# Side-chain swaps in a minibinder against a DUF1987 protein

The starting design was a 71-residue minibinder modelled against a DUF1987 domain-containing protein from Ekhidna sp. All structures and outcomes described here were computed, and none was tested experimentally.

Target sequence: MKKEPQFAFYCIEATEVTPRVYFNLTRGVFEIKGRSYPSNSLSFYKRILDHLTLLQDSGIKLDLSVRIILEYFNTSSSKCLHNLVRKLNEFIEKGHRVQINWYYPYEDEDMKELVEDMNGLFGNKMKVIRAMTH

Starting binder sequence: MKEELTAILSSGKEVSEEILEEVKEMIKKAYEASKNGDDDEADKIEEEIKEFVYKNFPEDKGVKFILDTVN

Structure prediction before any mutation:
């Protein structure tokens, strides 16, 4: 049996250790906001990555505005975020309209460098933006 | 052609067919509002969906809905 998604609505509320995640296919919005240091980063991010794989296999053309707004993230989350950015870039390479904006905290030069290194691995396709408020 | 709603809760709890049918109707309304460019109405309906789901599953912090067509 062949499934083809026509609507996807995805909402995960923020906790002390995990960010808020909002995804709406029809509105073309994907947002990750908050802090990321869960004890099991793979378990948290797998839900998101599996959803993107479903969309990738569906043949739907995406028009997606992606916002990543993280106050900080631990090493295990960094690996998952690297995989997330890689998958988003795969959509861009296949001709989807995906705009990726990563907002790093004001004066967090360590995060800025980390994110710019990640961006460079995938052809500098995302915007790395300094957040202007705390 | 059939429409199937998949609901995935953070807890992994099964969602009854009765709840799925209620949510499916709200999702269709949110979808139509979005297609018409009525973002305020879509936001309102999405909040109603969240409130409905969390009322029925108060320990959950996340929900994912996929509405598919099936051959």
């Amino acid at each position: 049996m062949k499934k083809e998604p026509q609507f996807a609505f995805y909402c995960i509320e923020a906790t002390e250790v995990t960010p808020r995640v909002y995804f709406n296919l029809t509105r073309g919005v994907f947002e990750i906001k908050g802090r990321s240091y869960p004890s099991n980063s793979l378990s948290f991010y797998k839900r998101i990555l599996d959803h993107l794989t479903l969309l990738q296999d569906s043949g739907i053309k995406l028009d997606l505005s992606v916002r990543i707004i993280l106050e900080y993230f631990n090493t295990s989350s960094s690996k998952c975020l690297h995989n997330l950015v890689r998958k988003l870039n795969e959509f861009i390479e296949k001709g989807h309209r995906v705009q990726i904006n990563w907002y790093y905290p004001y004066e967090d030069e360590d995060m800025k460098e980390l994110v710019e290194d990640m961006n460079g691995l995938f052809g500098n396709k995302m915007k790395v933006i300094r957040a202007m408020t705390h | 052609m059939k429409e199937e709603l998949t609901a995935i809760l953070s807890s992994g709890k099964e969602v009854s067919e009765e709840i799925l049918e209620e949510v499916k109707e709200m999702i269709k309304k949110a979808y139509e509002a979005s297609k018409n460019g009525d973002d305020d109405e879509a936001d309102k309906i999405e909040e109603e969906i969240k409130e409905f789901v969390y009322k029925n599953f108060p320990e959950d912090k996340g929900v994912k809905f996929i509405l598919d067509t099936v051959n």

The binder's second strand and the loop before it ran along the target's N-terminal strand, with K61, V63, F65, L67 and T69 forming backbone hydrogen bonds to the stretch between target E4 and E13. From the binder's first helix, I27 and Y31 rested on target F7. From its second helix, E46 hydrogen-bonded to target Y22 and N24 and, like D43, formed a salt bridge with target R27, while binder K50 paired with target E13.

Each round made swaps in the binder and was compared with the baseline, the best design up to that point.

## Round 1: E to Q at position 3, K to R at position 61

Once E to Q at position 3 and K to R at position 61 were introduced, the design became a much tighter binder in the prediction. On the first strand, E3 had only grazed target Q6, whereas Q3 hydrogen-bonded to it. In the loop, R61 kept the backbone bond to target E13 and also packed against it. Binder D39 gained a salt bridge to target R27 and binder Y54 a hydrogen bond to target E13, although binder S10 lost its bond to target R47. Neither swap could be credited alone, and both entered the baseline.

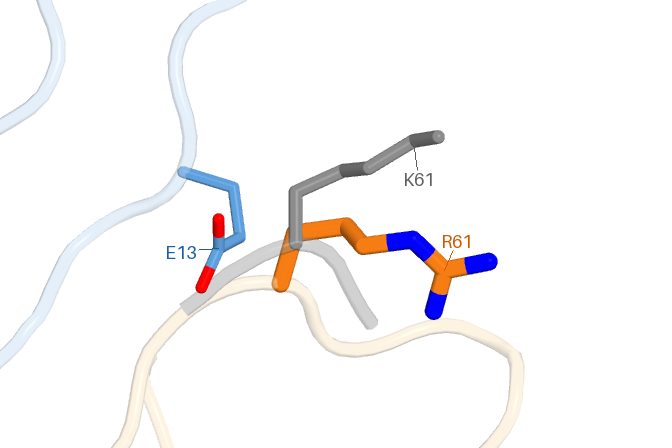
K to R at position 61 beside target E13, with the old side chain gray, the new one orange and target residues blue. Only one of the repeated predictions is pictured each time, with dashes for its possible hydrogen bonds; only those that persist from model to model count as bonds in the text.

## Round 2: Y to H at position 31, F to Y at position 65

The predicted effect of Y to H at position 31 and F to Y at position 65 on binding was strongly negative. Y31 had lain against target Q6, F7 and T26, and F65 against target F9. The variant could not be placed reliably. A smaller ring at 31 or an added hydroxyl at 65 may have disturbed this aromatic packing.

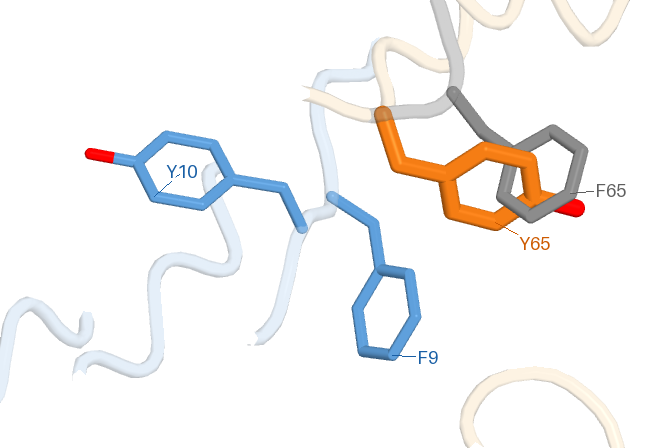
F to Y at position 65, with target F9 and Y10.

## Round 3: M to Q at position 1, E to S at position 46

According to the structural model, M to Q at position 1 with E to S at position 46 greatly decreased binding, leaving no dependable pose. Binder M1 had made no lasting contact, but E46 had engaged target F9, Y22, N24 and R27. Serine lacks both the reach and the charge of glutamate, making that swap the likelier cause, though it was not tested alone.

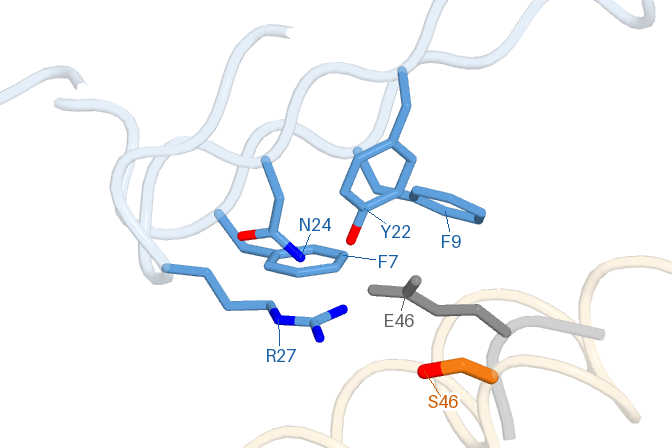
E to S at position 46, overlaid on the earlier pose, with target F9, Y22, N24 and R27.

## Round 4: Y to Q at position 54, V to K at position 70

Y to Q at position 54 and V to K at position 70 were expected to lower affinity sharply. Y54, on the second helix, had packed against target E13 and hydrogen-bonded to it, while V70 had touched target M1. No trustworthy complex emerged, perhaps because packing was disturbed at both ends of the paired strands.

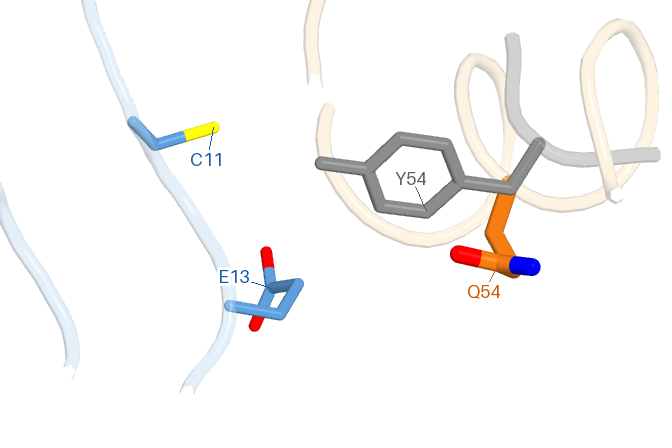
Y to Q at position 54, overlaid on the earlier pose, with target C11 and E13.

## Round 5: K to A at position 35, D to W at position 43

Per the model, K to A at position 35 with D to W at position 43 lowered affinity substantially, and the binder's placement became uncertain. K35 had merely brushed target T26, whereas D43 had formed a salt bridge with target R27. A bulky, neutral tryptophan cannot make that pairing, which plausibly contributed.

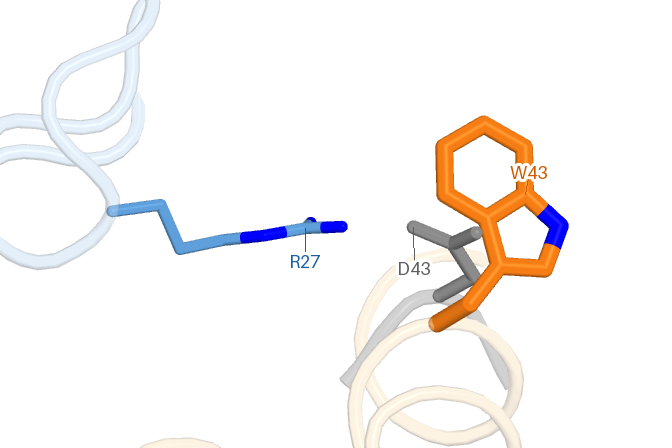
D to W at position 43, overlaid on the earlier pose, with target R27.

## Round 6: M to N at position 1, A to Q at position 42

The variant with M to N at position 1 and A to Q at position 42 was predicted to bind less tightly than the baseline. Position 1 still made no stable contact. On the second helix, Q42 kept alanine's packing against target R27 and added a hydrogen bond to it, but that arginine lost its salt bridge with binder D39 and its packing with binder S34. The longer side chain may have gained its bond at its neighbours' expense.

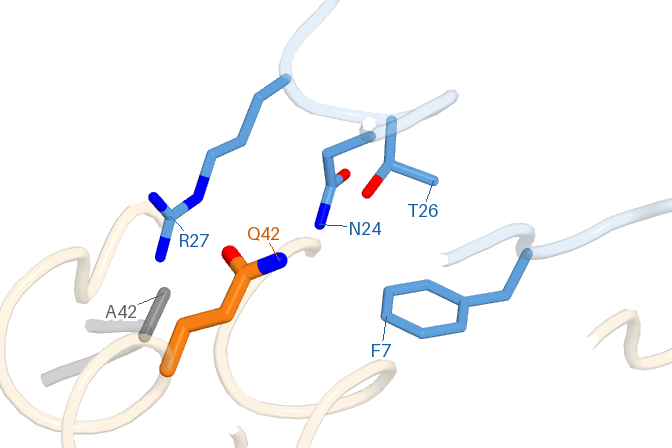
A to Q at position 42, with target F7, N24, T26 and R27.

## Round 7: G to A at position 62, K to R at position 64

With G to A at position 62 and K to R at position 64 in place, the design became a much weaker binder in the model. On the second strand, A62 packed against target I12, which glycine had hardly reached. R64 retained lysine's contacts with target Y10 and H51 and bonded to the backbone of target R47. However, binder S34, D39 and A42 all lost contacts with target R27, which may have outweighed the local gains.

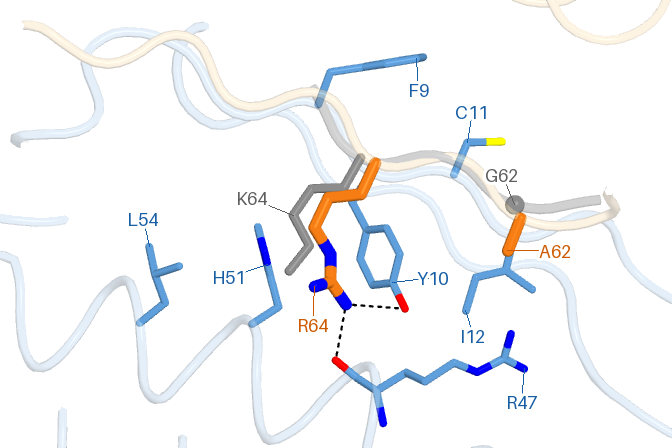
G to A at position 62 and K to R at position 64, with target Y10, I12, R47 and H51.

## Round 8: V to I at position 63, F to W at position 65

The computed effect of V to I at position 63 and F to W at position 65 was severely negative. V63 and F65 had paired through their backbones with target C11 and F9, respectively, and the variant had no convincing pose. Both swaps added bulk, suggesting limited room along this strand.

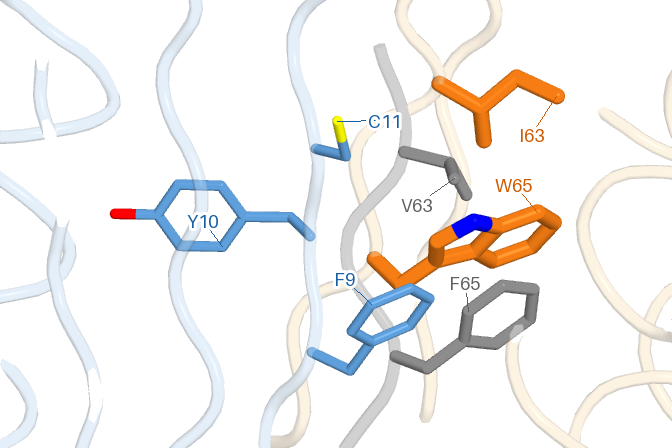
V to I at position 63 and F to W at position 65, with target F9, Y10 and C11.

## Round 9: I to V at position 27, S to A at position 34

According to the model, I to V at position 27 with S to A at position 34 increased binding, and both first-helix swaps joined the baseline. The shorter V27 no longer touched target F7 consistently. A34 packed against target T26 and R27 as serine had, and binder D39 gained a backbone hydrogen bond to target R27. A methyl group may suit this spot, and alanine favors helices, but neither swap was isolated.

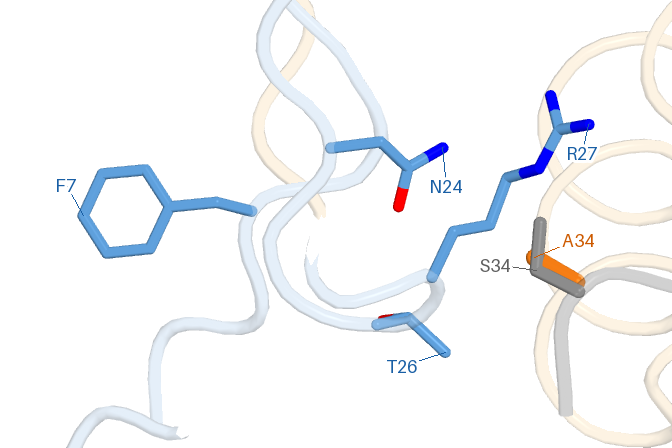
S to A at position 34, with target F7, N24, T26 and R27.

## Round 10: D to L at position 39, Y to K at position 54

D to L at position 39 and Y to K at position 54 were expected to reduce affinity greatly, and no reliable arrangement was found. D39 had held target R27, and Y54 had held target E13. Leucine cannot form the salt bridge, and any attraction between the new lysine and target E13 apparently failed to compensate.

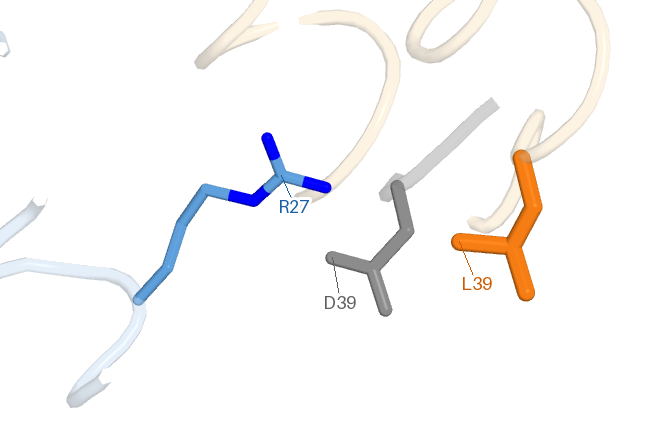
D to L at position 39, overlaid on the earlier pose, with target R27.

## Round 11: S to N at position 11

Per the model, S to N at position 11 lowered affinity steeply. This loop residue went from having no regular contact to skimming target R47, and binder K50 came close to the like-charged target R20. That repulsion may have mattered, but the contacts did not explain so large a loss.

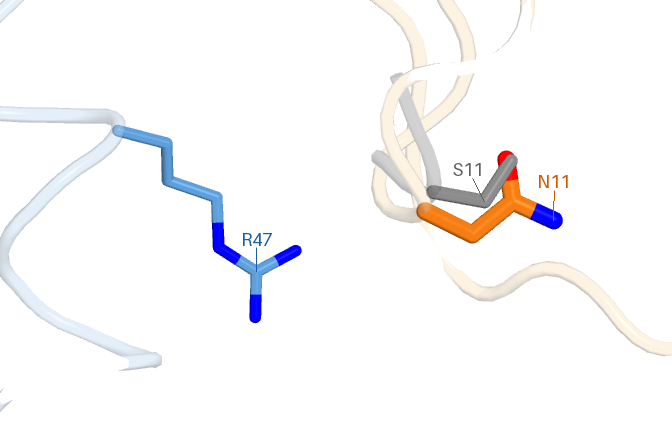
S to N at position 11, with target R47.

## Round 12: Y to S at position 31, V to L at position 63

The variant with Y to S at position 31 and V to L at position 63 was predicted to bind far less tightly than the baseline, and its position was unresolved. Y31 had covered target Q6 and T26, and V63 had paired with target C11. Either losing the ring or exchanging valine for a poorer strand former could have been responsible.

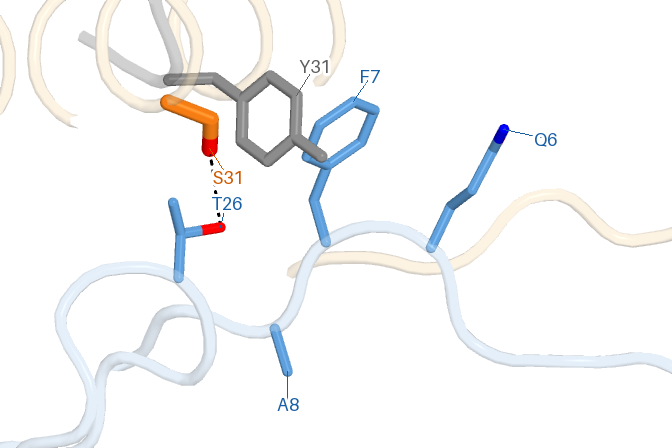
Y to S at position 31, with target Q6, F7, A8 and T26.

## Round 13: S to L at position 10

Once S to L at position 10 was introduced, predicted binding became far weaker, with no credible pose. S10 had sat in a loop, in light contact with target R47. A larger, nonpolar side chain may be poorly accommodated beside that charged residue.

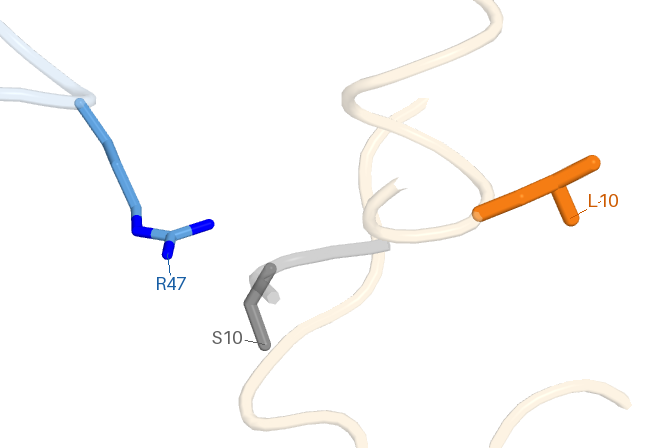
S to L at position 10, overlaid on the earlier pose, with target R47.

## Round 14: S to Y at position 11, Y to R at position 54

The modelled effect of S to Y at position 11 and Y to R at position 54 was strongly negative, and the complex was poorly defined. S11 had lacked a stable partner, while Y54 had packed and bonded with target E13. Enlarging position 11 and removing the ring at 54 had each accompanied earlier losses, so either could have contributed.

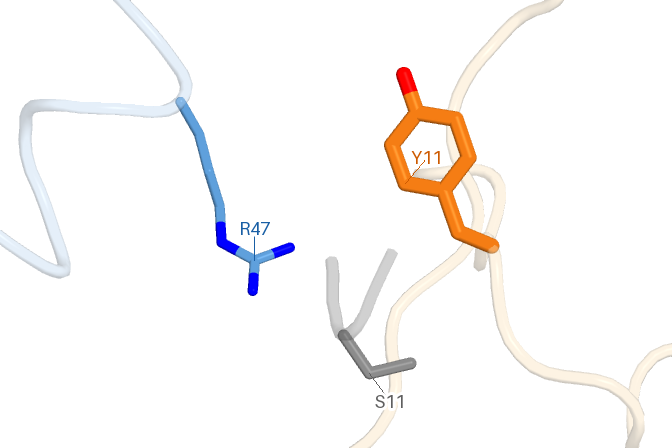
S to Y at position 11, overlaid on the earlier pose, with target R47.

## Round 15: R to Q at position 61, K to D at position 64

According to the structural model, R to Q at position 61 with K to D at position 64 decreased binding greatly. Q61 kept the backbone bond to target E13 but lost arginine's packing. D64 still touched target Y10 and hydrogen-bonded to target H51, yet no longer packed against the histidine. Length or positive charge may therefore have mattered at these sites.

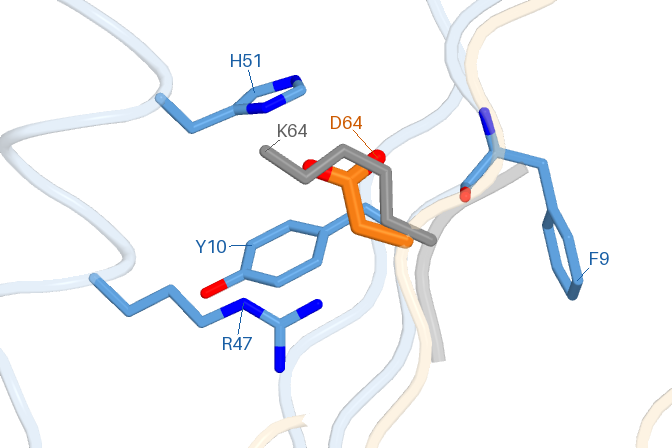
K to D at position 64, with target F9, Y10, R47 and H51.

## Round 16: A to T at position 42

A to T at position 42 was expected to raise affinity, and it was kept. T42 packed against target R27 as alanine had. Binder I66 gained contact with target L54, while binder D39 lost its backbone bond to target R27 but retained the salt bridge. Compact threonine may have filled the space without the disruption seen with glutamine, although the contacts explained the gain only partly.

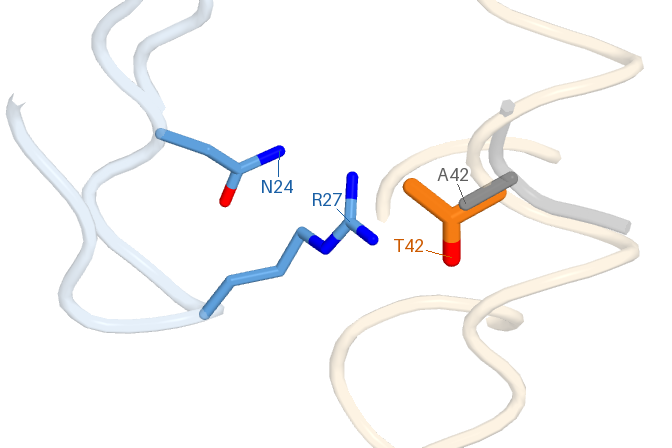
A to T at position 42, with target N24 and R27.

## The resulting design and the target's preferences

The best design came from round 16 and was predicted to bind far better than the start. It carried E to Q at position 3, I to V at position 27, S to A at position 34, A to T at position 42 and K to R at position 61. In its confidently modelled interface, binder V27 did rest against target F7.

Final binder sequence: MKQELTAILSSGKEVSEEILEEVKEMVKKAYEAAKNGDDDETDKIEEEIKEFVYKNFPEDRGVKFILDTVN

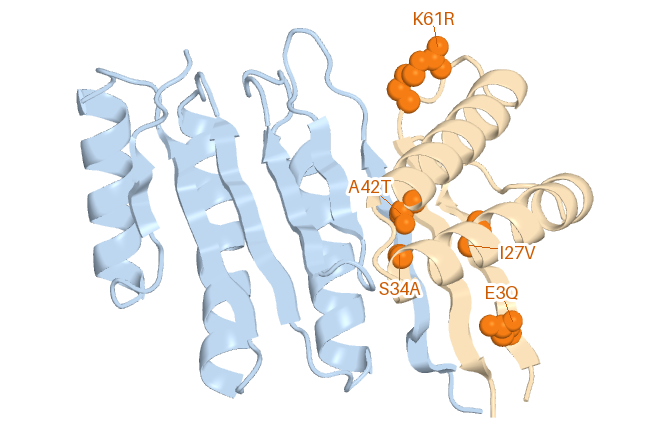
The final complex, with the target pale blue, the binder pale orange and side chains that differ from the start as orange spheres.

The predictions favored a binder strand paired along target E4 to E13, carrying G62, V63, K64 and F65. They also favored binder R61 and Y54 against target E13, Q3 bonded to target Q6, and the Y31 ring over target Q6 and T26. Around target R27, they favored acidic side chains at binder positions 39, 43 and 46, with compact ones at 34 and 42.

The predictions disfavored larger residues at binder loop positions 10 and 11, each shown by a single swap. Less certainly, because the swaps came in pairs, they argued against adding bulk at positions 62 to 65, shortening the basic side chains at 61 and 64, placing a long residue at 42, replacing Y31 or Y54, and removing the acids that surrounded target R27.